# Shaping a minibinder against an F5/8 type C domain

The starting design is a 71-residue minibinder that lays two helices against a loop-rich face of an F5/8 type C domain-containing protein from Streptosporangium canum. Every structure and outcome here is computed, and none comes from a binding measurement.

Target sequence: MNKQELRVPVRVQEPPAKGPGDNVALGEQAFASSAHGNFPVCGGVDGNKDHAQWGTRTGWNDATPTIFPDSYGVRFPTPQRIDQVELLTIDSAGSPATRFGVKDWDVQVLTDGQWQTVAQVRGNTAGLVTSQFAATTAEAVQVVIYASNDARYSRIMELEVRGA

Starting design: QELTFKSPEARIEYERLDRIAERIDRRLMEIGAAGEAAEGNPEERARYNAQFKALYAVEQAVFEQMDALLQ

Predicted structure:
């Protein structure tokens, strides 16, 4: 029997202690409706907000072009009290959010086994959108994306969730 | 829902570009898989990441040309 070495991805940053004011999504288990090559699902919660590194195994791009809705989310190992979700979509000089960013989405939280919409964003052209809502204890967070500005892909650089 | 084009010629060019984008997308998936298979080889992984990033930018340029053909 060979010794199996655990292959742990190189961490960009050790996750901070998780509590009020912290990003409780950082490094947690991500999930998505699909994922394009070189966009592993963990890339949207890996703490890397450097747009120059888009497509180098950070960020998330779905794999069902022109088909919506798409979804991207994170599960917490234990329920977290949260009151804010920050979505950073693609937004650089060569890839501005106005042309390639996500446009329409719902922010949803998983409570008692059921998804509930806590915020809606429609007609977005910004690179960073903050959704604030009444504090709730959630098992998971997701965004359900109904449109993007190029109508082809959903693109997320980072999803952050704030502890309350 | 249904696309409207600036002209019949624009529709033809849009459809041509769309087929190019589909081929680029398949190549992007192949490059991503090759980079995944190169786990533990940082130099090889970096070459695939660079190839992916470059080809992704080409696809975005194709999408921009396609959007310019719509009304």
């Amino acid at each position: 029997m060979n010794k199996q070495e655990l292959r742990v991805p190189v961490r960009v940053q050790e996750p901070p202690a998780k509590g009020p004011g912290d990003n409780v999504a950082l490094g947690e288990q991500a999930f998505a409706s699909s994922a394009h090559g070189n966009f592993p699902v963990c890339g949207g919660v890996d703490g890397n907000k450097d747009h120059a590194q888009w497509g180098t195994r950070t960020g998330w791009n779905d794999a069902t072009p022109t088909i919506f809705p798409d979804s991207y989310g994170v599960r917490f190992p234990t329920p977290q009290r949260i009151d804010q979700v920050e979505l950073l979509t693609i937004d650089s000089a060569g890839s501005p959010a106005t042309r390639f960013g996500v446009k329409d989405w719902d922010v949803q939280v998983l409570t008692d086994g059921q998804w509930q919409t806590v915020a809606q964003v429609r007609g977005n052209t910004a690179g960073l959108v903050t959704s604030q809502f009444a504090a709730t204890t959630a098992e998971a967070v997701q965004v359900v994306i109904y449109a993007s500005n190029d109508a082809r892909y959903s693109r997320i650089m980072e999803l952050e969730v704030r502890g309350a | 829902q249904e696309l409207t084009f600036k002209s019949p010629e624009a529709r033809i060019e849009y459809e041509r570009l769309d087929r190019i984008a589909e081929r680029i997308d398949r190549r992007l998936m192949e490059i991503g898989a090759a980079g995944e298979a190169a786990e533990g080889n940082p130099e090889e992984r970096a070459r695939y990441n660079a190839q992916f990033k470059a080809l992704y930018a080409v696809e975005q340029a194709v999408f921009e040309q396609m959007d310019a053909l719509l009304q």

The binder's first helix reaches target His36, Arg57, Arg152 and Tyr153. Its second runs from target Arg57, past the loops bearing Phe39 and Trp54, to Arg99, Phe100 and Arg152. Each variant mutates the working design, the best so far, and is compared with it.

## 1. p.Asp25Leu + p.Gly35Arg

Problem: What happens when the first helix trades an acid for leucine and a glycine for arginine?

Solution: Computed binding goes down sharply. Binder Asp25 hydrogen-bonds to target His36 and Tyr153, whereas leucine only rests against His36 and Pro65. Binder Gly35 has no steady contact, and its replacement brings positive charge up against target Arg57. The binder shifts, and its Tyr56 leaves target Phe39. Lost hydrogen bonds and repulsion may both contribute.

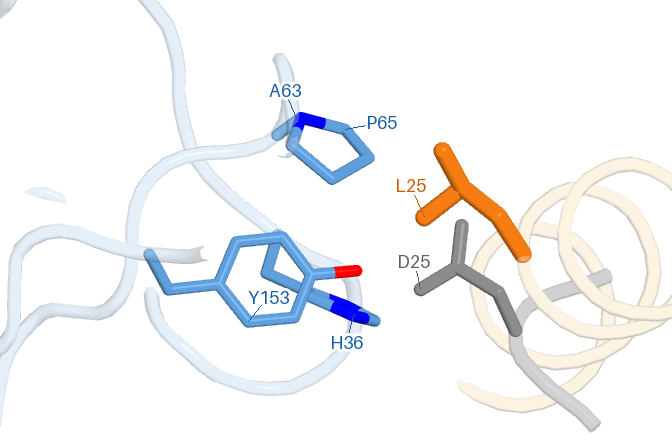
Binder p.Asp25Leu near target His36, Ala63, Pro65 and Tyr153, with the old side chain gray, the new one orange and target residues blue. Dashes in these pictures mark polar contacts in a single prediction; some don't hold up in repeat predictions, and the text doesn't count them.

## 2. p.Asn49Asp + p.Glu59Lys

Problem: How does the second helix respond to a new acid at one position and a charge reversal at another?

Solution: Computed binding goes up, and this becomes the working design. Binder Asp49 keeps asparagine's hydrogen bond to target Asn38 and contact with Thr56, adding a salt bridge to Arg57. Binder Lys59 hydrogen-bonds to target Tyr153, which glutamate simply lay against. Elsewhere, binder Asp67 pairs with target Arg152, while binder Leu28 leaves target His36. The new polar pairings plausibly help, but neither mutation can take sole credit.

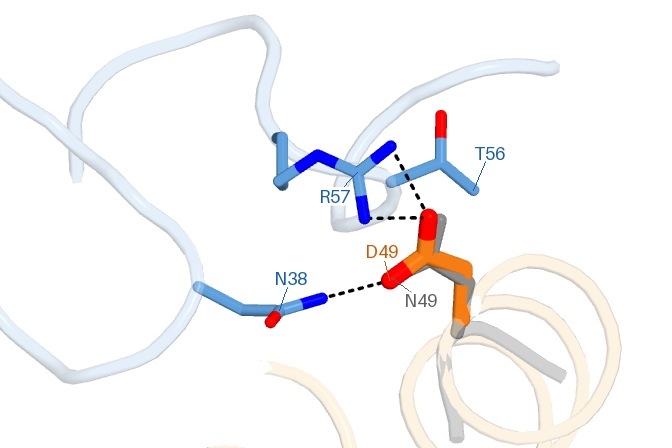
Binder p.Asn49Asp with target Asn38, Thr56 and Arg57.

## 3. p.Tyr56Val + p.Glu64Asn

Problem: Can two smaller side chains serve along the second helix?

Solution: Computed binding falls steeply, and the binder has no reliable predicted placement. In the working design, its Tyr56 nestles against target Phe39 and Trp54 and hydrogen-bonds to Trp54, Asn61 and Arg155. Its Glu64 forms a salt bridge with target Arg99 and touches Phe100. Valine lacks tyrosine's ring and hydroxyl, a likely cost, though the asparagine may also matter.

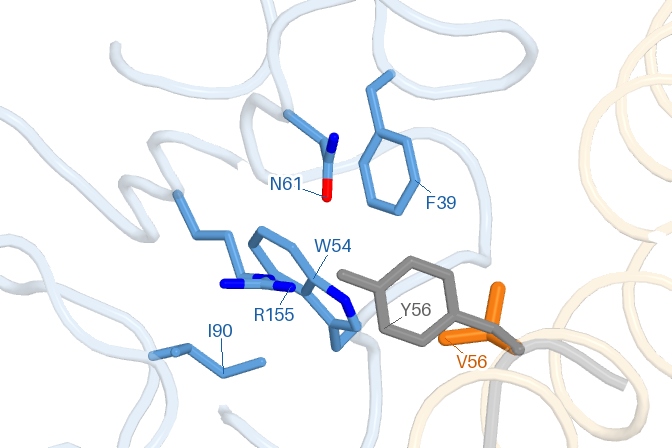
Binder p.Tyr56Val with target Phe39, Trp54, Asn61, Ile90 and Arg155.

## 4. p.Phe52Met

Problem: Can flexible methionine stand in for a second-helix phenylalanine?

Solution: Computed binding goes far down. Binder Phe52 lies against target His36, Gly37, Asn38, Phe39 and Gly55; with methionine, the model cannot settle on a bound arrangement. Glycines leave backbone exposed, and a flat ring probably covers that surface better than a flexible chain.

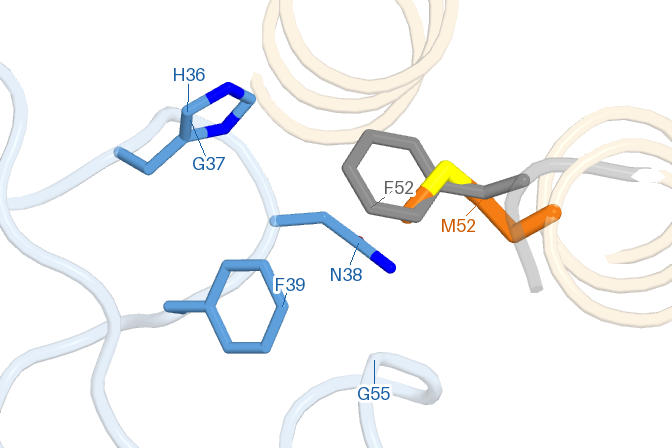
Binder p.Phe52Met with target His36, Gly37, Asn38, Phe39 and Gly55.

## 5. p.Phe52Glu + p.Lys59Ala

Problem: What follows if that ring becomes an acid and a second-helix lysine is trimmed to alanine?

Solution: A large drop in computed binding follows, with no dependable docking. Glutamate would put charge where binder Phe52 covers the target's glycine-rich patch, and alanine cannot make binder Lys59's hydrogen bond to target Tyr153. Given variant 4, losing the ring could be enough.

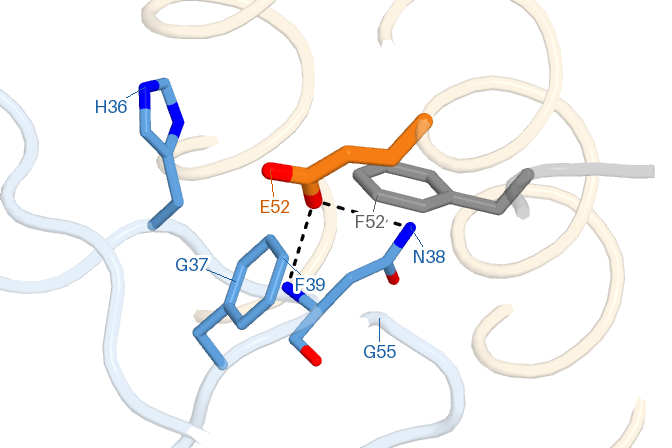
Binder p.Phe52Glu with target His36, Gly37, Asn38, Phe39 and Gly55.

## 6. p.Arg45Gln

Problem: What does neutralizing an arginine early in the second helix do?

Solution: It raises computed binding, and Gln45 joins the working design. Binder Arg45 presses against target Arg57, holding like charges together. Glutamine keeps the contact without the charge, so relief of repulsion is the likely explanation.

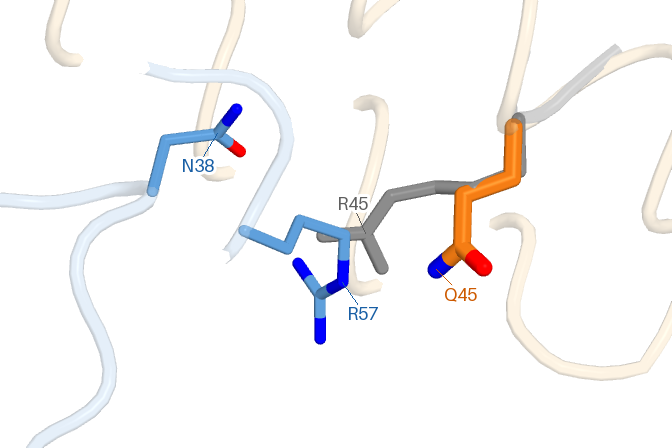
Binder p.Arg45Gln with target Asn38 and Arg57.

## 7. p.Gln60Asn

Problem: Does shortening a second-helix amide by one carbon matter?

Solution: Computed binding goes down a long way. Binder Gln60 hydrogen-bonds to target Ser95 and leans on Phe100; asparagine keeps only the Phe100 contact. Binder Phe63 also loses target Phe100, although binder Lys59 now rests against target Tyr153. The shorter amide apparently cannot reach the serine.

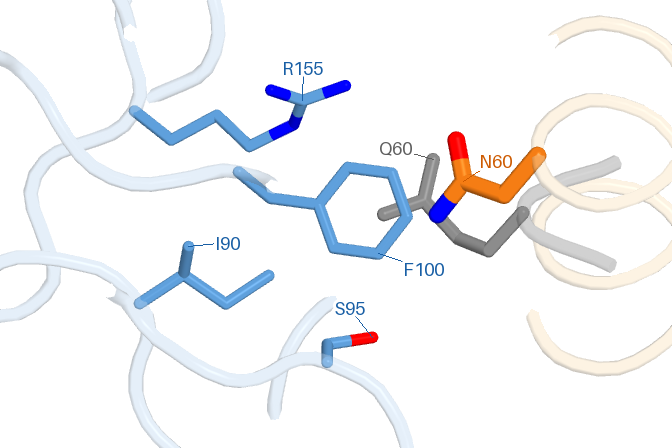
Binder p.Gln60Asn with target Ile90, Ser95, Phe100 and Arg155.

## 8. p.Phe52Leu

Problem: How does branched, hydrophobic leucine fare at binder position 52?

Solution: Computed binding drops heavily, leaving the binder's placement uncertain. The ring's contacts with target His36 through Phe39 and with Gly55 have no trustworthy counterpart. As with methionine, hydrophobicity without an aromatic face seems insufficient.

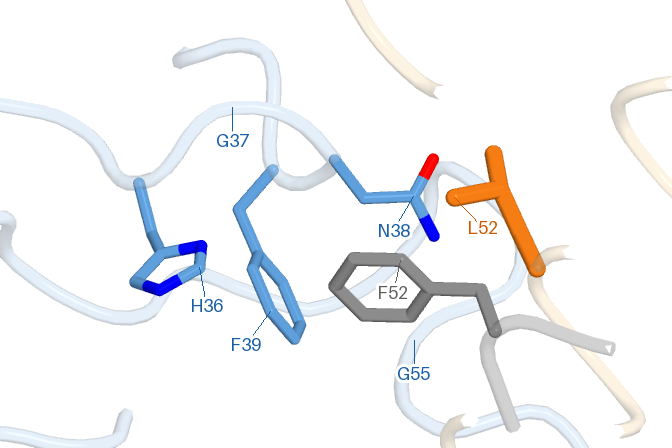
Binder p.Phe52Leu with target His36, Gly37, Asn38, Phe39 and Gly55.

## 9. p.Lys53Leu

Problem: What if the neighboring lysine on the second helix becomes leucine?

Solution: Down goes computed binding, by a wide margin. Binder Lys53 hydrogen-bonds to the backbone of target Ala52 and touches Thr56; leucine meets Gly55 and Thr56 without that bond. Binder Phe52 loses target Gly55, and binder Phe63 and Glu64 lose target Phe100. New contacts, from binder Leu28 to target His36 and binder Gln60 to target Arg155, do not compensate. The cost may lie in this wider rearrangement as well as the missing bond.

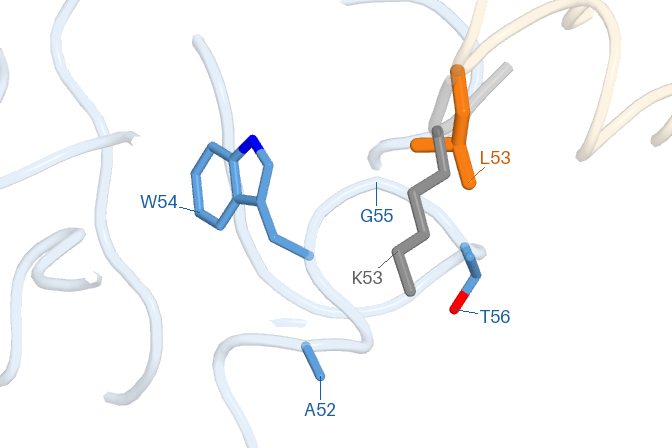
Binder p.Lys53Leu with target Ala52, Trp54, Gly55 and Thr56.

## 10. p.Lys53Leu + p.Glu64Ile

Problem: How does the same leucine behave alongside an isoleucine farther down the helix?

Solution: Computed binding holds about level, and the working design stays as it is. Binder Leu53 again lacks the bond to target Ala52 but touches Thr56. Binder Ile64 exchanges glutamate's salt bridge for nonpolar contact with target Arg99, still touching Phe100. Compared with variant 9, isoleucine recovers the loss, suggesting that this spot suits a hydrophobic side chain.

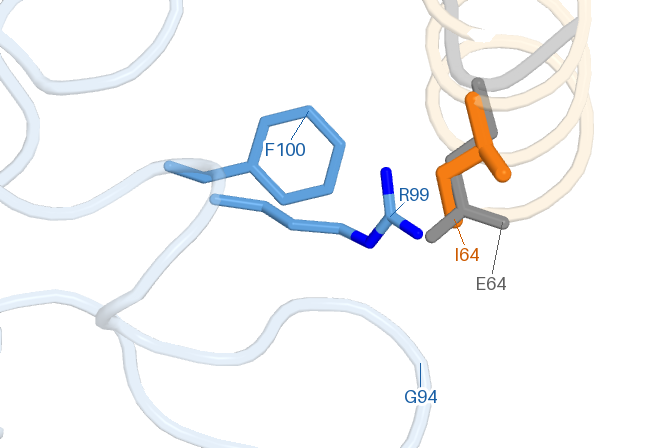
Binder p.Glu64Ile with target Gly94, Arg99 and Phe100.

## 11. p.Gln45Glu + p.Phe52Tyr

Problem: What comes of adding a negative charge and a ring hydroxyl to the second helix?

Solution: Computed binding goes down. Binder Glu45 adds a salt bridge to glutamine's contact with target Arg57. Binder Tyr52 keeps most of phenylalanine's packing and hydrogen-bonds to target His36 and the Gly37 backbone. These contacts do not explain the decline. Burying polar groups costs them their water, which might outweigh the new bonds, but either mutation could be responsible.

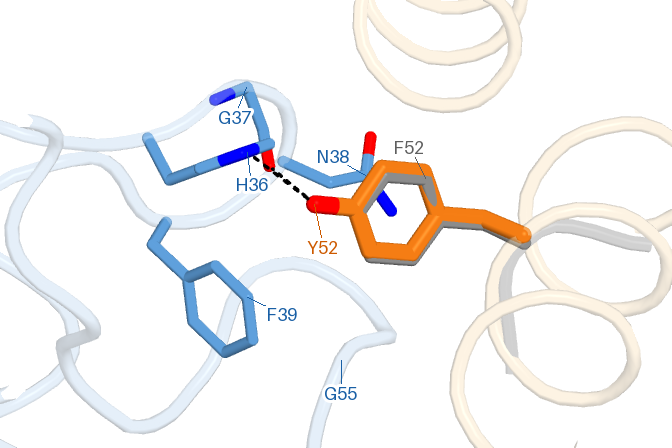
Binder p.Phe52Tyr with target His36, Gly37, Asn38, Phe39 and Gly55.

## 12. p.Phe52Leu + p.Gln60Phe

Problem: What if the second helix gives up one ring and gains another two turns along?

Solution: Computed binding plunges, and no credible complex emerges. Binder Phe52's cover of the target patch is gone, and phenylalanine cannot reproduce binder Gln60's hydrogen bond to target Ser95. Leu52 alone is already very costly, so we learn only that Phe60 does not rescue it.

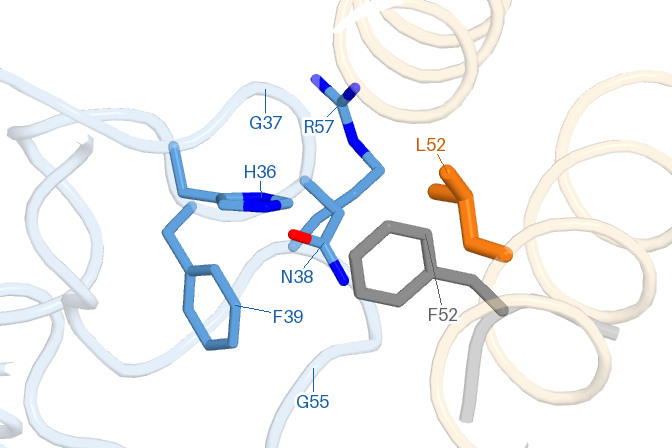
Binder p.Phe52Leu with target His36, Gly37, Asn38, Phe39, Gly55 and Arg57.

## 13. p.Asp25Asn + p.Gln60Glu

Problem: Can an acid become an amide on the first helix while the reverse happens on the second?

Solution: The result is a steep fall in computed binding. Binder Asn25 keeps aspartate's hydrogen bond to target His36 and adds one to Tyr153. Binder Glu60 still bonds to target Ser95, but both it and binder Glu64 lose target Phe100. Weaker packing there may be the cause, although the two charge changes cannot be separated.

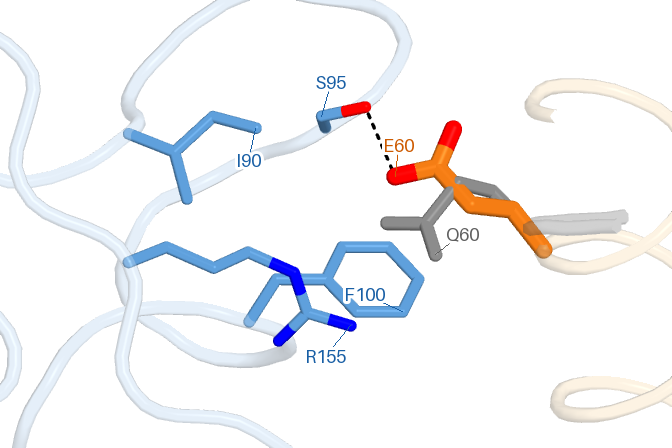
Binder p.Gln60Glu with target Ile90, Ser95, Phe100 and Arg155.

## 14. p.Glu36Asp + p.Lys53Glu

Problem: What is the effect of shortening a first-helix acid while reversing a second-helix charge?

Solution: Computed binding goes down greatly, and where the binder sits becomes unclear. In the working design, binder Glu36 only grazes target Arg57, while binder Lys53 bonds to the target Ala52 backbone and touches Thr56. Glutamate cannot donate that bond and may repel the backbone oxygen, making it the likelier cause.

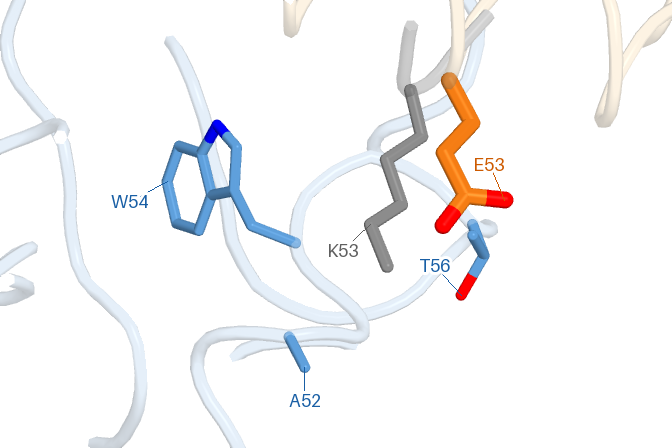
Binder p.Lys53Glu with target Ala52, Trp54 and Thr56.

## 15. p.Gln45Glu + p.Glu64Asp

Problem: How do a new glutamate and a shortened acid, far apart on the second helix, perform together?

Solution: They send computed binding far down. Binder Glu45 again adds a salt bridge to target Arg57, and binder Asp64 retains glutamate's bridge to target Arg99 and contact with Phe100. The contacts leave the drop unexplained. Aspartate's poor helix-forming tendency is one possibility, but Glu45 also appears in the decline of variant 11.

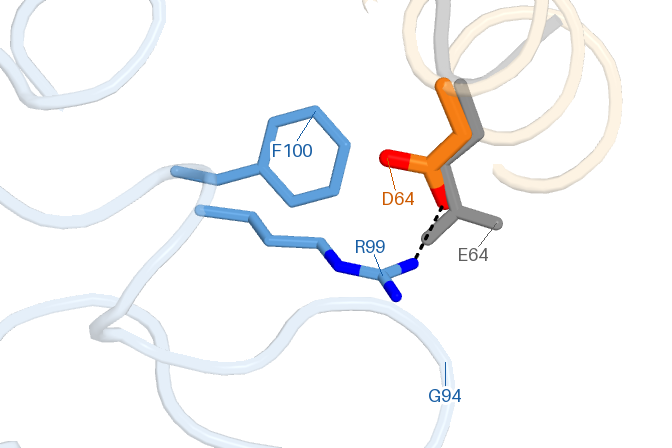
Binder p.Glu64Asp with target Gly94, Arg99 and Phe100.

## 16. p.Glu36Asp + p.Glu64Val

Problem: What happens when one glutamate on each helix is replaced, by aspartate and valine respectively?

Solution: Computed binding goes up, and both mutations enter the working design. Binder Asp36 forms a salt bridge with target Arg57, which glutamate scarcely met, and the backbone of binder Gly32 gains a hydrogen bond to that arginine. Binder Val64 gives up the bridge to target Arg99 and fits against Arg99 and Phe100. This echoes isoleucine in variant 10, though either mutation or both may supply the gain.

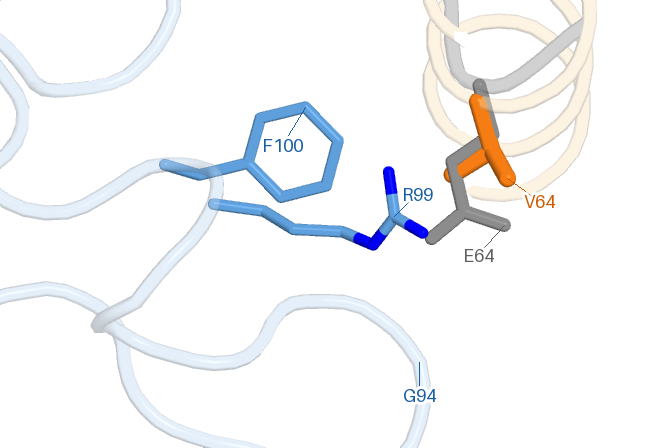
Binder p.Glu64Val with target Gly94, Arg99 and Phe100.

## 17. p.Tyr14Arg + p.Asp67Asn

Problem: What if the first helix gains a positive charge and the second loses a negative one?

Solution: Computed binding sinks sharply. Binder Tyr14 hardly meets target Arg152, but arginine puts like charge beside it. Binder Asn67 loses aspartate's salt bridge to target Arg152 and only brushes Arg99 and Asp150. Binder Asp18 picks up a bridge to target Arg152, while binder Val64 loses target Arg99. Both mutations plausibly make the surroundings less hospitable to the target's arginine.

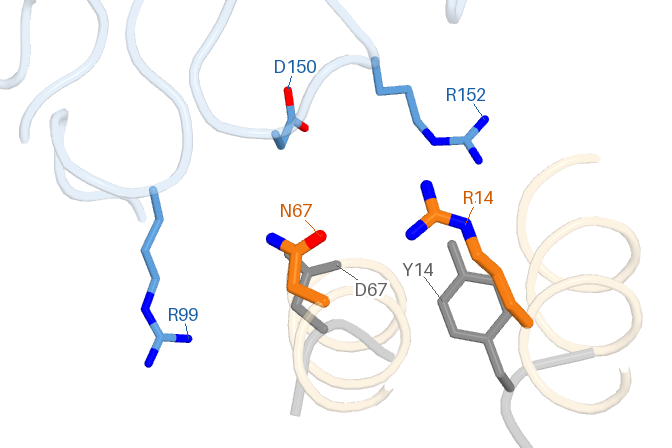
Binder p.Asp67Asn and p.Tyr14Arg with target Arg99, Asp150 and Arg152.

## What this target wants

The best design is variant 16, carrying p.Glu36Asp + p.Arg45Gln + p.Asn49Asp + p.Glu59Lys + p.Glu64Val. Its computed binding is far above the start's, and its interface is predicted with confidence.

Final design: QELTFKSPEARIEYERLDRIAERIDRRLMEIGAAGDAAEGNPEEQARYDAQFKALYAVKQAVFVQMDALLQ

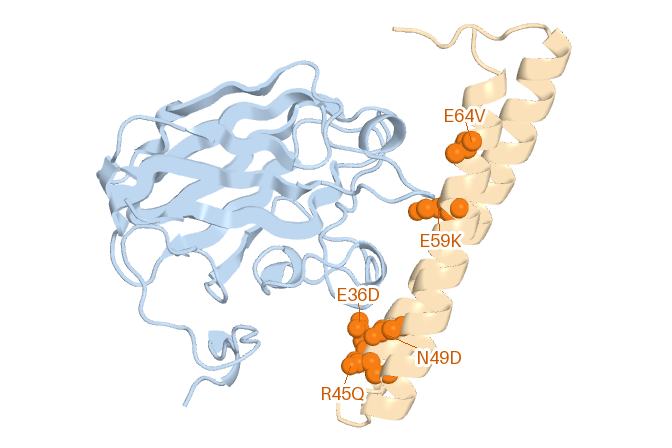
The whole final complex, with the target pale blue, the binder pale orange and side chains that differ from the start as orange spheres.

The predictions favor a second helix built around binder Phe52, whose ring covers the target's Gly37 and Gly55 patch; methionine and leucine are poor substitutes. Binder Gln60 offers the reach for target Ser95, and binder Lys53 a donor for the target Ala52 backbone. With less direct evidence, they favor keeping binder Tyr56 by target Trp54, Asn61 and Arg155, and binder Asp25 by target His36.

Around target Arg57, they favor binder aspartates at 36 and 49 with neutral glutamine at 45. Near target Arg99, Phe100 and Arg152, the preferred arrangement has binder Phe63, a branched hydrophobic residue at 64 and an acid at 67.

The predictions argue against positive charges beside target Arg57 or Arg152, and against shortening binder Gln60. They also caution against adding polar bonds for their own sake, since a variant can gain a salt bridge and still lose computed binding.